Side chains at the interface between a minibinder and a GNAT family protein

The surface that this binder covered was a patchwork of helices, strands and loops on a GNAT family protein from an unclassified Sulfitobacter. It included a greasy patch of phenylalanine, isoleucine and proline, a helix presenting glutamate, serine and threonine, and several scattered arginines and lysines. The binder was a helical protein of 71 residues.

Target sequence: MTRSDPIPELARKGLRLRAPIQADIATRKALGRVPEITQMFGIPLGEPKPISTAEAESWFATLSSQPFAWVIEEQGALIGEIRLQSHVSADRRADMFISILDQKKLGQGIGPHAIHLLMRHAFEAMRLHRIAVRVLASNTRAIVACRKVGFVEEGRERQSSKVGQVWQDDVIMGLLNTEYVGSAV

Starting binder sequence: SPVLDRLFPSPESTERIVAILRRLADRGNDDAASYLEVVEMFRDGRISRRALFYALEQFGVPLLQRLLAQQ

Predicted starting complex, target first:
């Protein structure tokens, strides 16, 4: 798997999935680390914390090295990231990861929209058969977002994640090519 | 992440990483302090391995590798 293949820009109604660019480093730094966001991924952060320039540059290098990774852009600004990981070409499957990085953009329908753009690419252009996602059971927003796109809950890993003093389940969701209803629009 | 899997194969490796990052943070390295916070949460059983990897990727893996390479 190589980054040398062009990564398609996916766009609809003011939302773009695009390759990372150098200008994203400054925006990533400005967004920092936000407790409401990190808790969705099982990290109990007590207060907002900054990100240094070196950390933002390192984040950019990390994301840029991945073969199926996009910045989520709204109105010219980085607001999140979305990726396909654990791609198994022989099985035509991958796992999805999405993180909204701008707290002000939570709860505005951006998650389902970005997921939909990626699923169209994964199923129609990459001809994948299956996409899976793993979500903390407490991350209701992510679970609902995936359901809106057509993901089906396939099971739970009971008490598989500890967040502070609380054990939480991980919900496993999947979407098959035959179940994906592309945007009729 | 293959790199992160190789960095954290065992509790002993985690303790070594904590020791390195703590030394750097004690000497004023704020980036090391950032990584140390999440690695200690993982070492202490307060976050999952998946949460650790998410956090480390948010700070970036190349910087972590450079910090760990400092002797």

All structures were computed, and every effect on binding was predicted from them rather than measured. Each round mutated the parent sequence, meaning the best binder so far, and was compared with it.

In round 1, after Ala55→Met/Phe59→Met, the predicted affinity for the target was far lower. Both sites lay in the binder's fourth helix, where Ala55 had grazed target Ile43 and Phe59 had rested against target Arg33 and Glu55. The mutant had no reliable binding pose, so its contacts could not be read and neither methionine could be singled out.

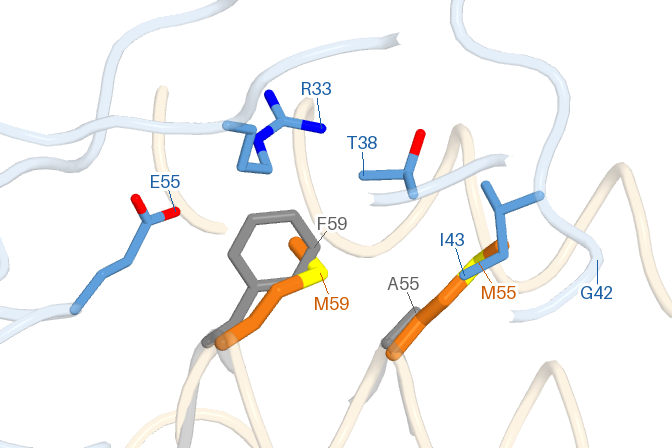
Ala55→Met/Phe59→Met laid onto the parent's pose near target Arg33, Ile43 and Glu55, with old side chains gray, new ones orange and target residues blue. Here and below, any dashes link polar atoms that lie close in one sampled model; only those that persist from model to model count as bonds in the text.

Round 2 gave the mutant Ile47→Asp/Phe59→Met, and predicted binding was greatly diminished. Ile47, in the loop before the fourth helix, had lightly touched target Gly42, Ile43, Pro44 and Lys162. Again no dependable pose emerged. A carboxylate may have suited that mostly nonpolar spot poorly, but the loss of the ring at 59 offered another explanation.

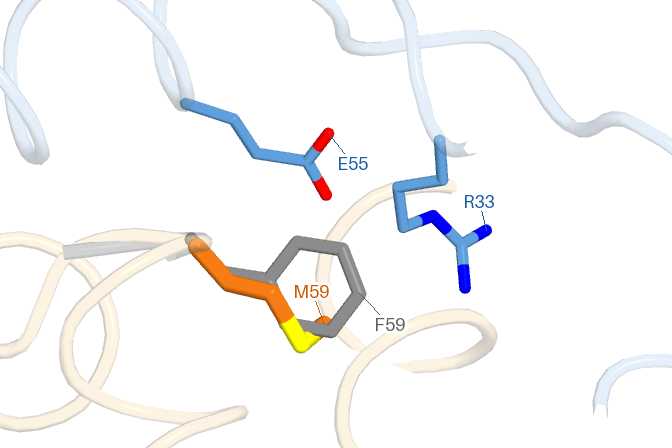
Phe59→Met laid onto the parent's pose, beside target Arg33 and Glu55.

Round 3 showed what Phe59→Met did alone: it lowered the predicted affinity. Where the ring had packed against target Arg33 and Glu55, methionine only brushed them, along with target Ser58 and Trp59. Binder Asp31 and Ser34 also lost contacts with target Glu55. A broad, rigid ring probably covered the long stems of these charged residues better than a flexible chain could.

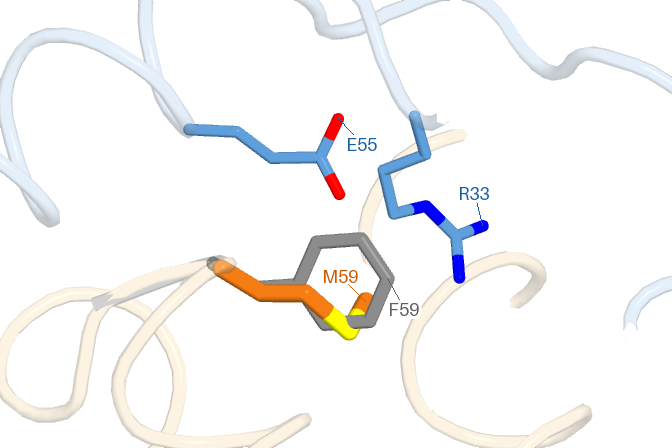
Phe59→Met beside target Arg33 and Glu55.

In round 4, Glu57→Ala/Phe59→Val left the modelled hold on the target looser than the parent's. Binder Glu57, in the fourth helix, had packed against target Thr62 and formed a salt bridge with target Arg83, and alanine did neither. Valine reached target Ile51 and Glu55 but no longer covered Arg33. That target arginine gained a hydrogen bond from binder Ser34 while losing its salt bridge to binder Glu37. Either mutation could have caused the decline.

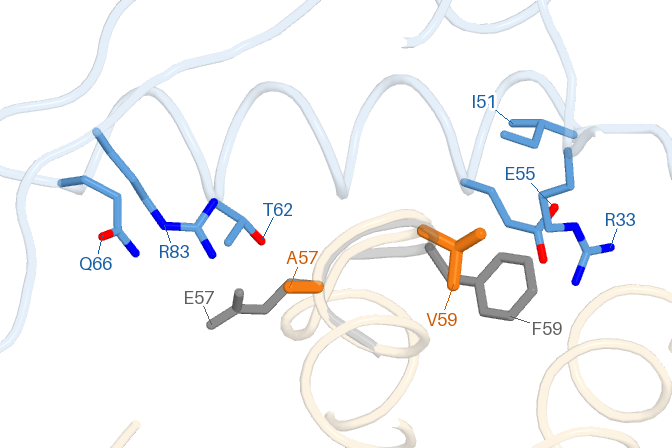
Glu57→Ala/Phe59→Val among target Arg33, Ile51, Glu55, Thr62 and Arg83.

After Val18→Ile in round 5, the predicted affinity was about the same. The site lay in the binder's second helix, and neither side chain made lasting contact with the target, so the extra carbon presumably had nothing to add. The starting sequence remained the parent.

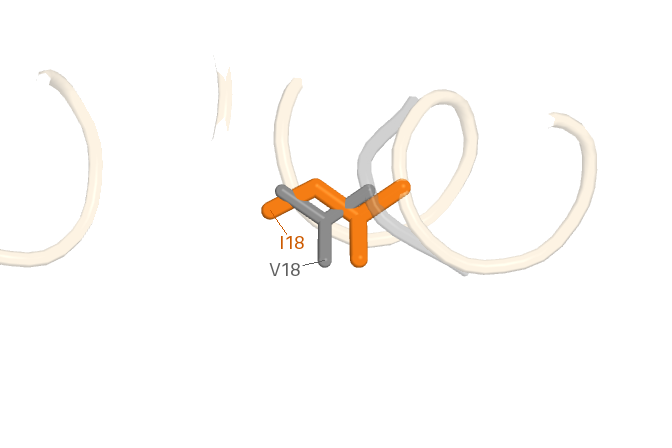
Val18→Ile, with no target residue near enough to be drawn.

The round 6 mutant was Ala55→Met, and its predicted binding was sharply diminished. Methionine packed against target Ile43, which alanine had hardly reached, and binder Ala51 joined it, while binder Asp31 stopped packing on target Glu55. These contacts did not explain so large a loss. Perhaps the longer side chain wedged the fourth helix out of its best position.

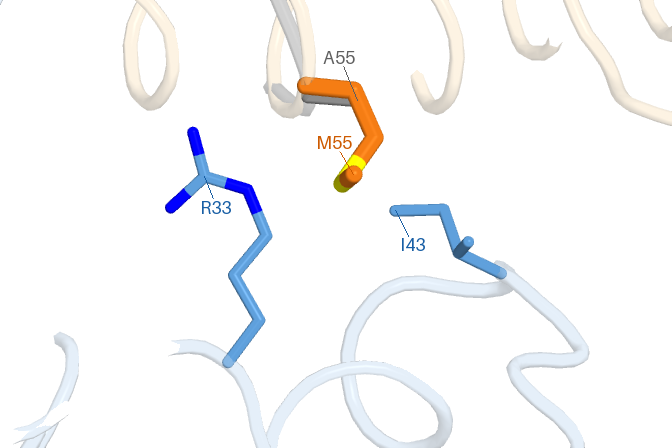
Ala55→Met near target Arg33 and Ile43.

Round 7 made Val61→Ile, which raised the predicted affinity. This residue, at the start of the binder's fifth helix, already made a backbone hydrogen bond to target Thr62. Isoleucine kept that bond and also packed against the threonine, so one more carbon apparently closed a small gap. This mutant became the parent sequence.

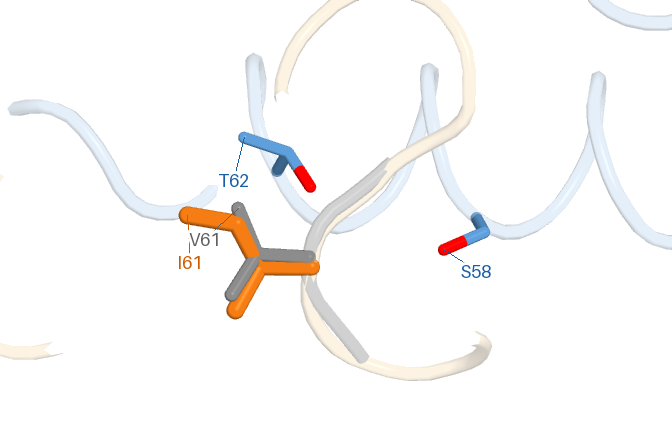
Val61→Ile beside target Ser58 and Thr62.

In round 8, Met41→Gln/Phe59→Met left the computed hold much looser. Position 41, in the binder's third helix, only skimmed target Pro44 with either side chain. Methionine at 59 again gave up the packing on target Arg33 and Glu55, and binder Asp31 and Ser34 again lost contacts with that glutamate. A backbone hydrogen bond to target Ser58 shifted from binder position 59 to Ile61. The pattern echoed round 3, although glutamine's share was unknown.

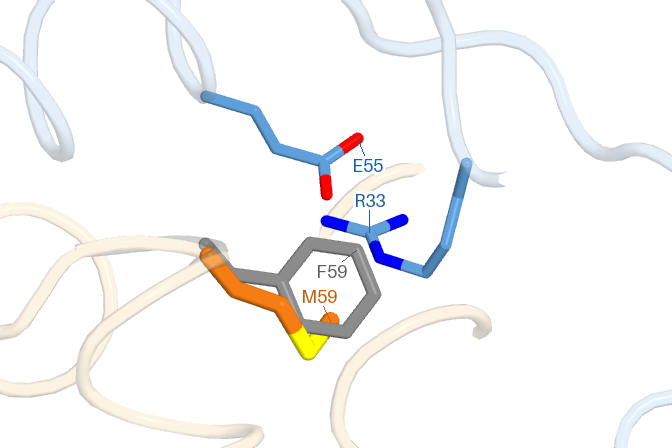
Phe59→Met next to target Arg33 and Glu55.

After Ile47→Phe in round 9, the predicted affinity was far lower. In this parent, the loop isoleucine had packed against target Pro44, whereas the mutant could not be placed on the target with confidence. Both side chains were hydrophobic, which suggested a problem of size or shape.

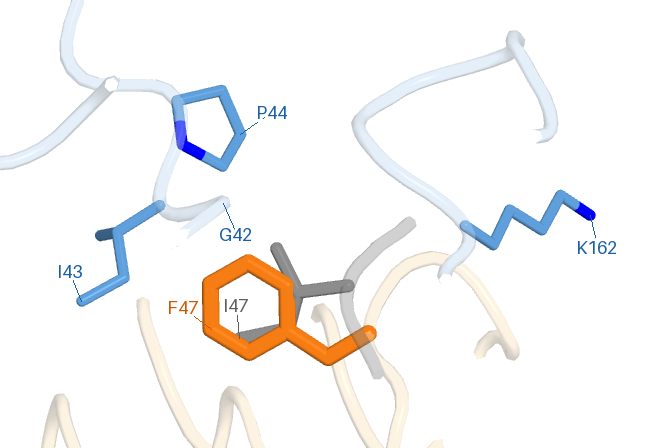
Ile47→Phe near target Gly42, Ile43, Pro44 and Lys162.

Round 10 produced Asp31→Glu/Tyr54→Trp, and predicted binding was enhanced. In the binder's third helix, the longer Glu31 kept the hydrogen bond to target Ser52, packed against target Ser52, Ala54 and Glu55, and no longer held its charge close to that glutamate. In the fourth helix, Trp54 retained tyrosine's contacts with target Phe41, Ile43 and Phe97, added target Thr38, and hydrogen-bonded to target Ser99. An indole, with its broad face and single NH, seemed well matched to a greasy site containing a hydroxyl. The two contributions could not be separated, and both mutations entered the parent sequence.

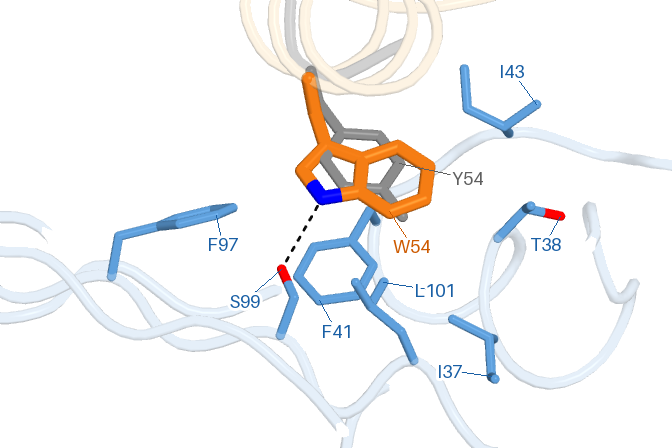
Tyr54→Trp among target Thr38, Phe41, Ile43, Phe97 and Ser99.

Round 11 tried Ile47→Leu/Leu63→Asn, which lowered the predicted affinity steeply. Binder Ile47 had rested on target Ile43. Binder Leu63, in the fifth helix, had packed against target Ala54 and Glu55 and made a backbone hydrogen bond to target Ser58. No trustworthy pose remained. Moving the branch point at 47, making 63 polar, or both might have been responsible.

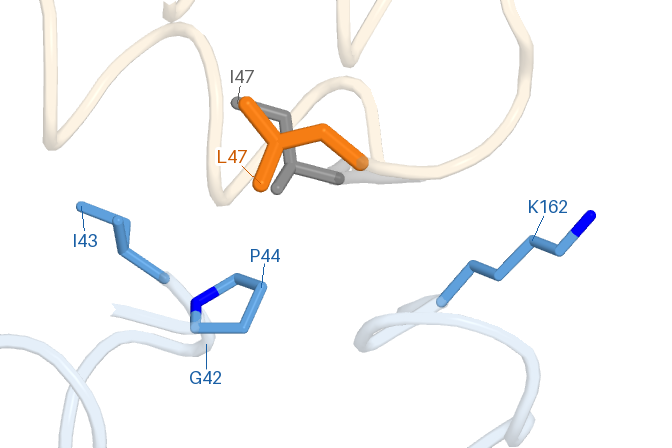
Ile47→Leu near target Gly42, Ile43, Pro44 and Lys162.

In round 12, Ser34→Asp/Arg46→Glu left the modelled hold tighter. In the binder's third helix, Ser34 had hydrogen-bonded to target Glu55. Aspartate instead formed a salt bridge with target Arg33 and packed against Glu55, despite their like charges. Loop position 46 kept its backbone hydrogen bond to target Gly164 through the charge reversal. The salt bridge was a plausible source of the gain, as was added negative charge near the target's basic residues, but neither mutation was isolated. Both were carried into the parent sequence.

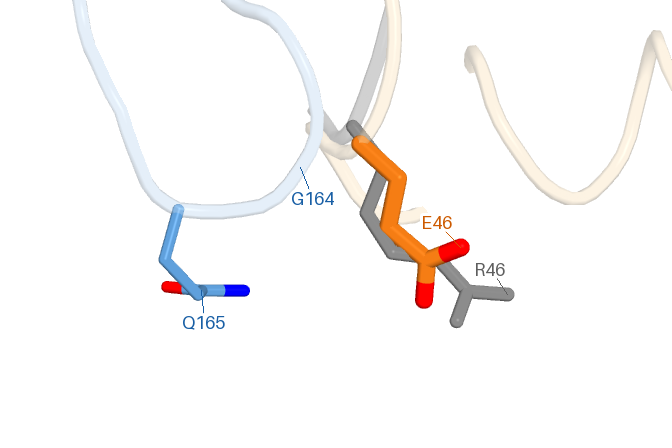
Arg46→Glu beside target Gly164 and Gln165.

After Ile47→Tyr in round 13, the predicted affinity was much lower. The binder's isoleucine had been seated against target Ile43 and Pro44, and tyrosine left no credible pose. Together with round 9, this suggested that an aromatic ring did not fit against this target loop.

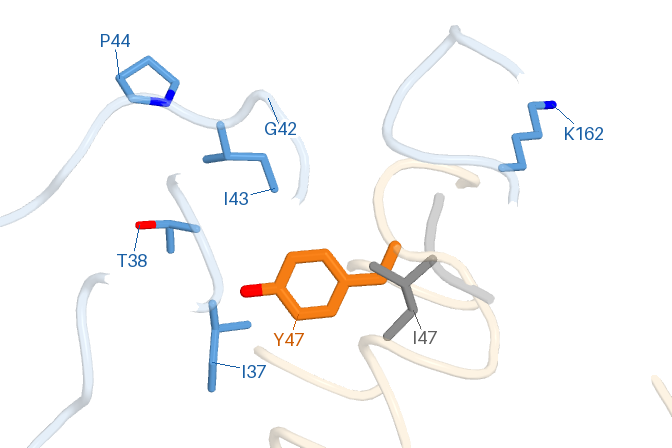
Ile47→Tyr near target Thr38, Gly42, Ile43, Pro44 and Lys162.

The round 14 mutant was Met41→Val/Ile61→Leu, with predicted binding greatly diminished. Binder Met41 had by now come to pack against target Pro44, which the shorter valine did not reach. Leu61 kept both contacts with target Thr62 and added a backbone hydrogen bond to target Ser58, while binder Trp54 lost its bond to target Ser99. The missing contacts may have mattered, but neither mutation could be blamed alone.

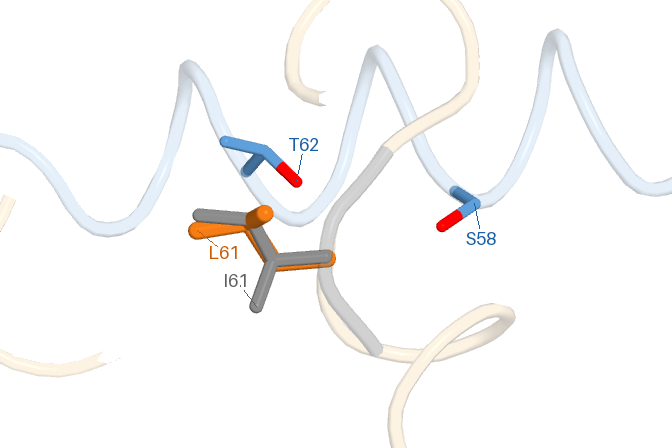
Ile61→Leu beside target Ser58 and Thr62.

Round 15 introduced Glu57→Gly/Gln58→Leu, which lowered the predicted affinity substantially. Binder Gln58, in the fourth helix, had hydrogen-bonded to target Arg28 and Glu81, as an amide can by both accepting and donating. Leucine could do neither. Glycine gave up the contacts with target Thr62 and Arg83 and may also have destabilized the helix. Binder Glu31 and Ile61 lost some packing too.

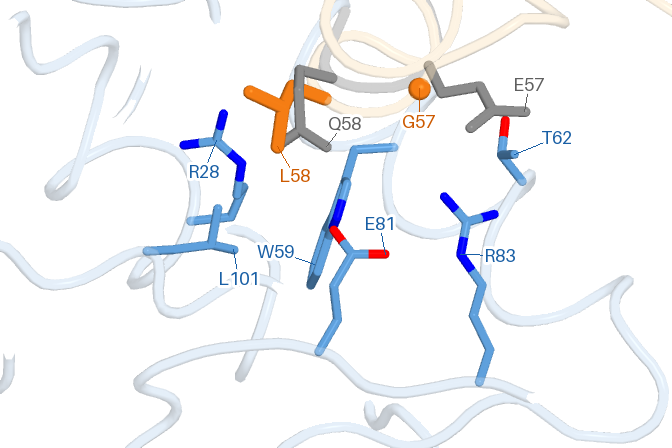
Glu57→Gly/Gln58→Leu among target Arg28, Trp59, Thr62, Glu81, Arg83 and Leu101.

In round 16, Glu57→Leu left the predicted hold about as it was, and the parent was retained. Leucine lost the salt bridge to target Arg83 and only brushed its surroundings. Binder Ile61 stopped packing on target Thr62, while binder Leu63 gained packing on target Ser58. The salt bridge thus appeared dispensable, which hinted that the losses in rounds 4 and 15 arose from the accompanying mutations or from the small side chains placed at 57.

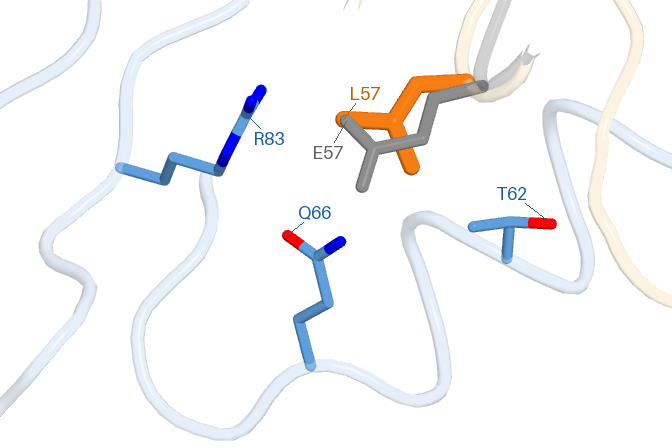
Glu57→Leu near target Thr62, Gln66 and Arg83.

After Leu52→Phe/Trp54→Met in round 17, the predicted affinity was far lower. In the binder's fourth helix, Leu52 had scarcely touched target Ile43, whereas Trp54 had packed against target Thr38, Phe41 and Ile43 and bonded to target Ser99. The mutant's pose was too uncertain to interpret. Losing the indole was a likely cause, though added bulk at 52 could also have disturbed the binder.

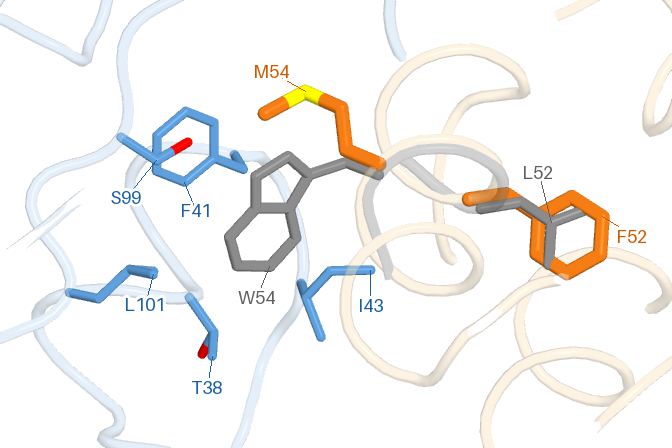
Leu52→Phe/Trp54→Met laid onto the parent's pose, near target Thr38, Phe41, Ile43 and Ser99.

Round 18 gave Asp34→Asn/Trp54→Tyr, and predicted binding was strongly diminished. Neutral Asn34 traded the salt bridge with target Arg33 for a hydrogen bond to target Glu55. Tyr54 packed against target Phe41, Ile43 and Phe97 but lacked tryptophan's contacts with target Thr38 and Ser99. Binder Glu31 and Phe59 each lost a contact as well. The result fitted the interpretations of rounds 10 and 12 without showing which position mattered more.

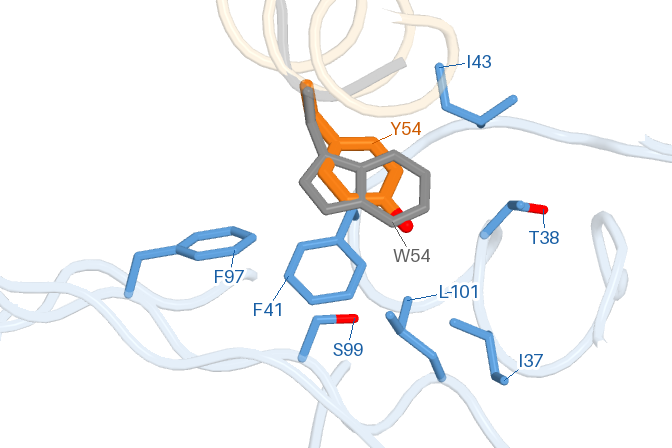
Trp54→Tyr among target Thr38, Phe41, Ile43, Phe97 and Ser99.

The best design overall was the parent from round 12, carrying Asp31→Glu/Ser34→Asp/Arg46→Glu/Tyr54→Trp/Val61→Ile. It had a confidently modelled interface and was predicted to bind far better than the starting design.

Final binder sequence: SPVLDRLFPSPESTERIVAILRRLADRGNDEAADYLEVVEMFRDGEISRRALFWALEQFGIPLLQRLLAQQ

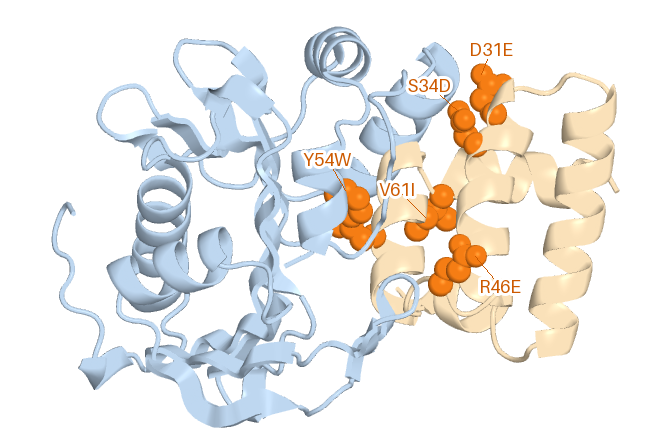
The whole final complex, with the target pale blue, the binder pale orange and the side chains that differ from the start as orange spheres.

The predictions favored a closely fitted hydrophobic core. Single mutations supported binder Ile47 against target Ile43 and Pro44, a small Ala55 beside target Ile43, the ring of Phe59 over target Arg33 and Glu55, and Ile61 against target Thr62. Paired mutations pointed to Trp54 in the greasy patch, bonded to target Ser99, and less firmly to nonpolar Met41 and Leu63.

Around that core, the favored design placed binder Glu31 by target Ser52, acidic Asp34 and Glu37 by target Arg33, and the amide of Gln58 between target Arg28 and Glu81, although none was tested alone. Binder position 46 made its contact through the backbone, and position 57 tolerated leucine in place of glutamate. The predictions argued most clearly against aromatic rings at binder position 47 and methionine at 55 or 59, and suggested caution about removing the indole at 54 or the hydrogen bonds at 58.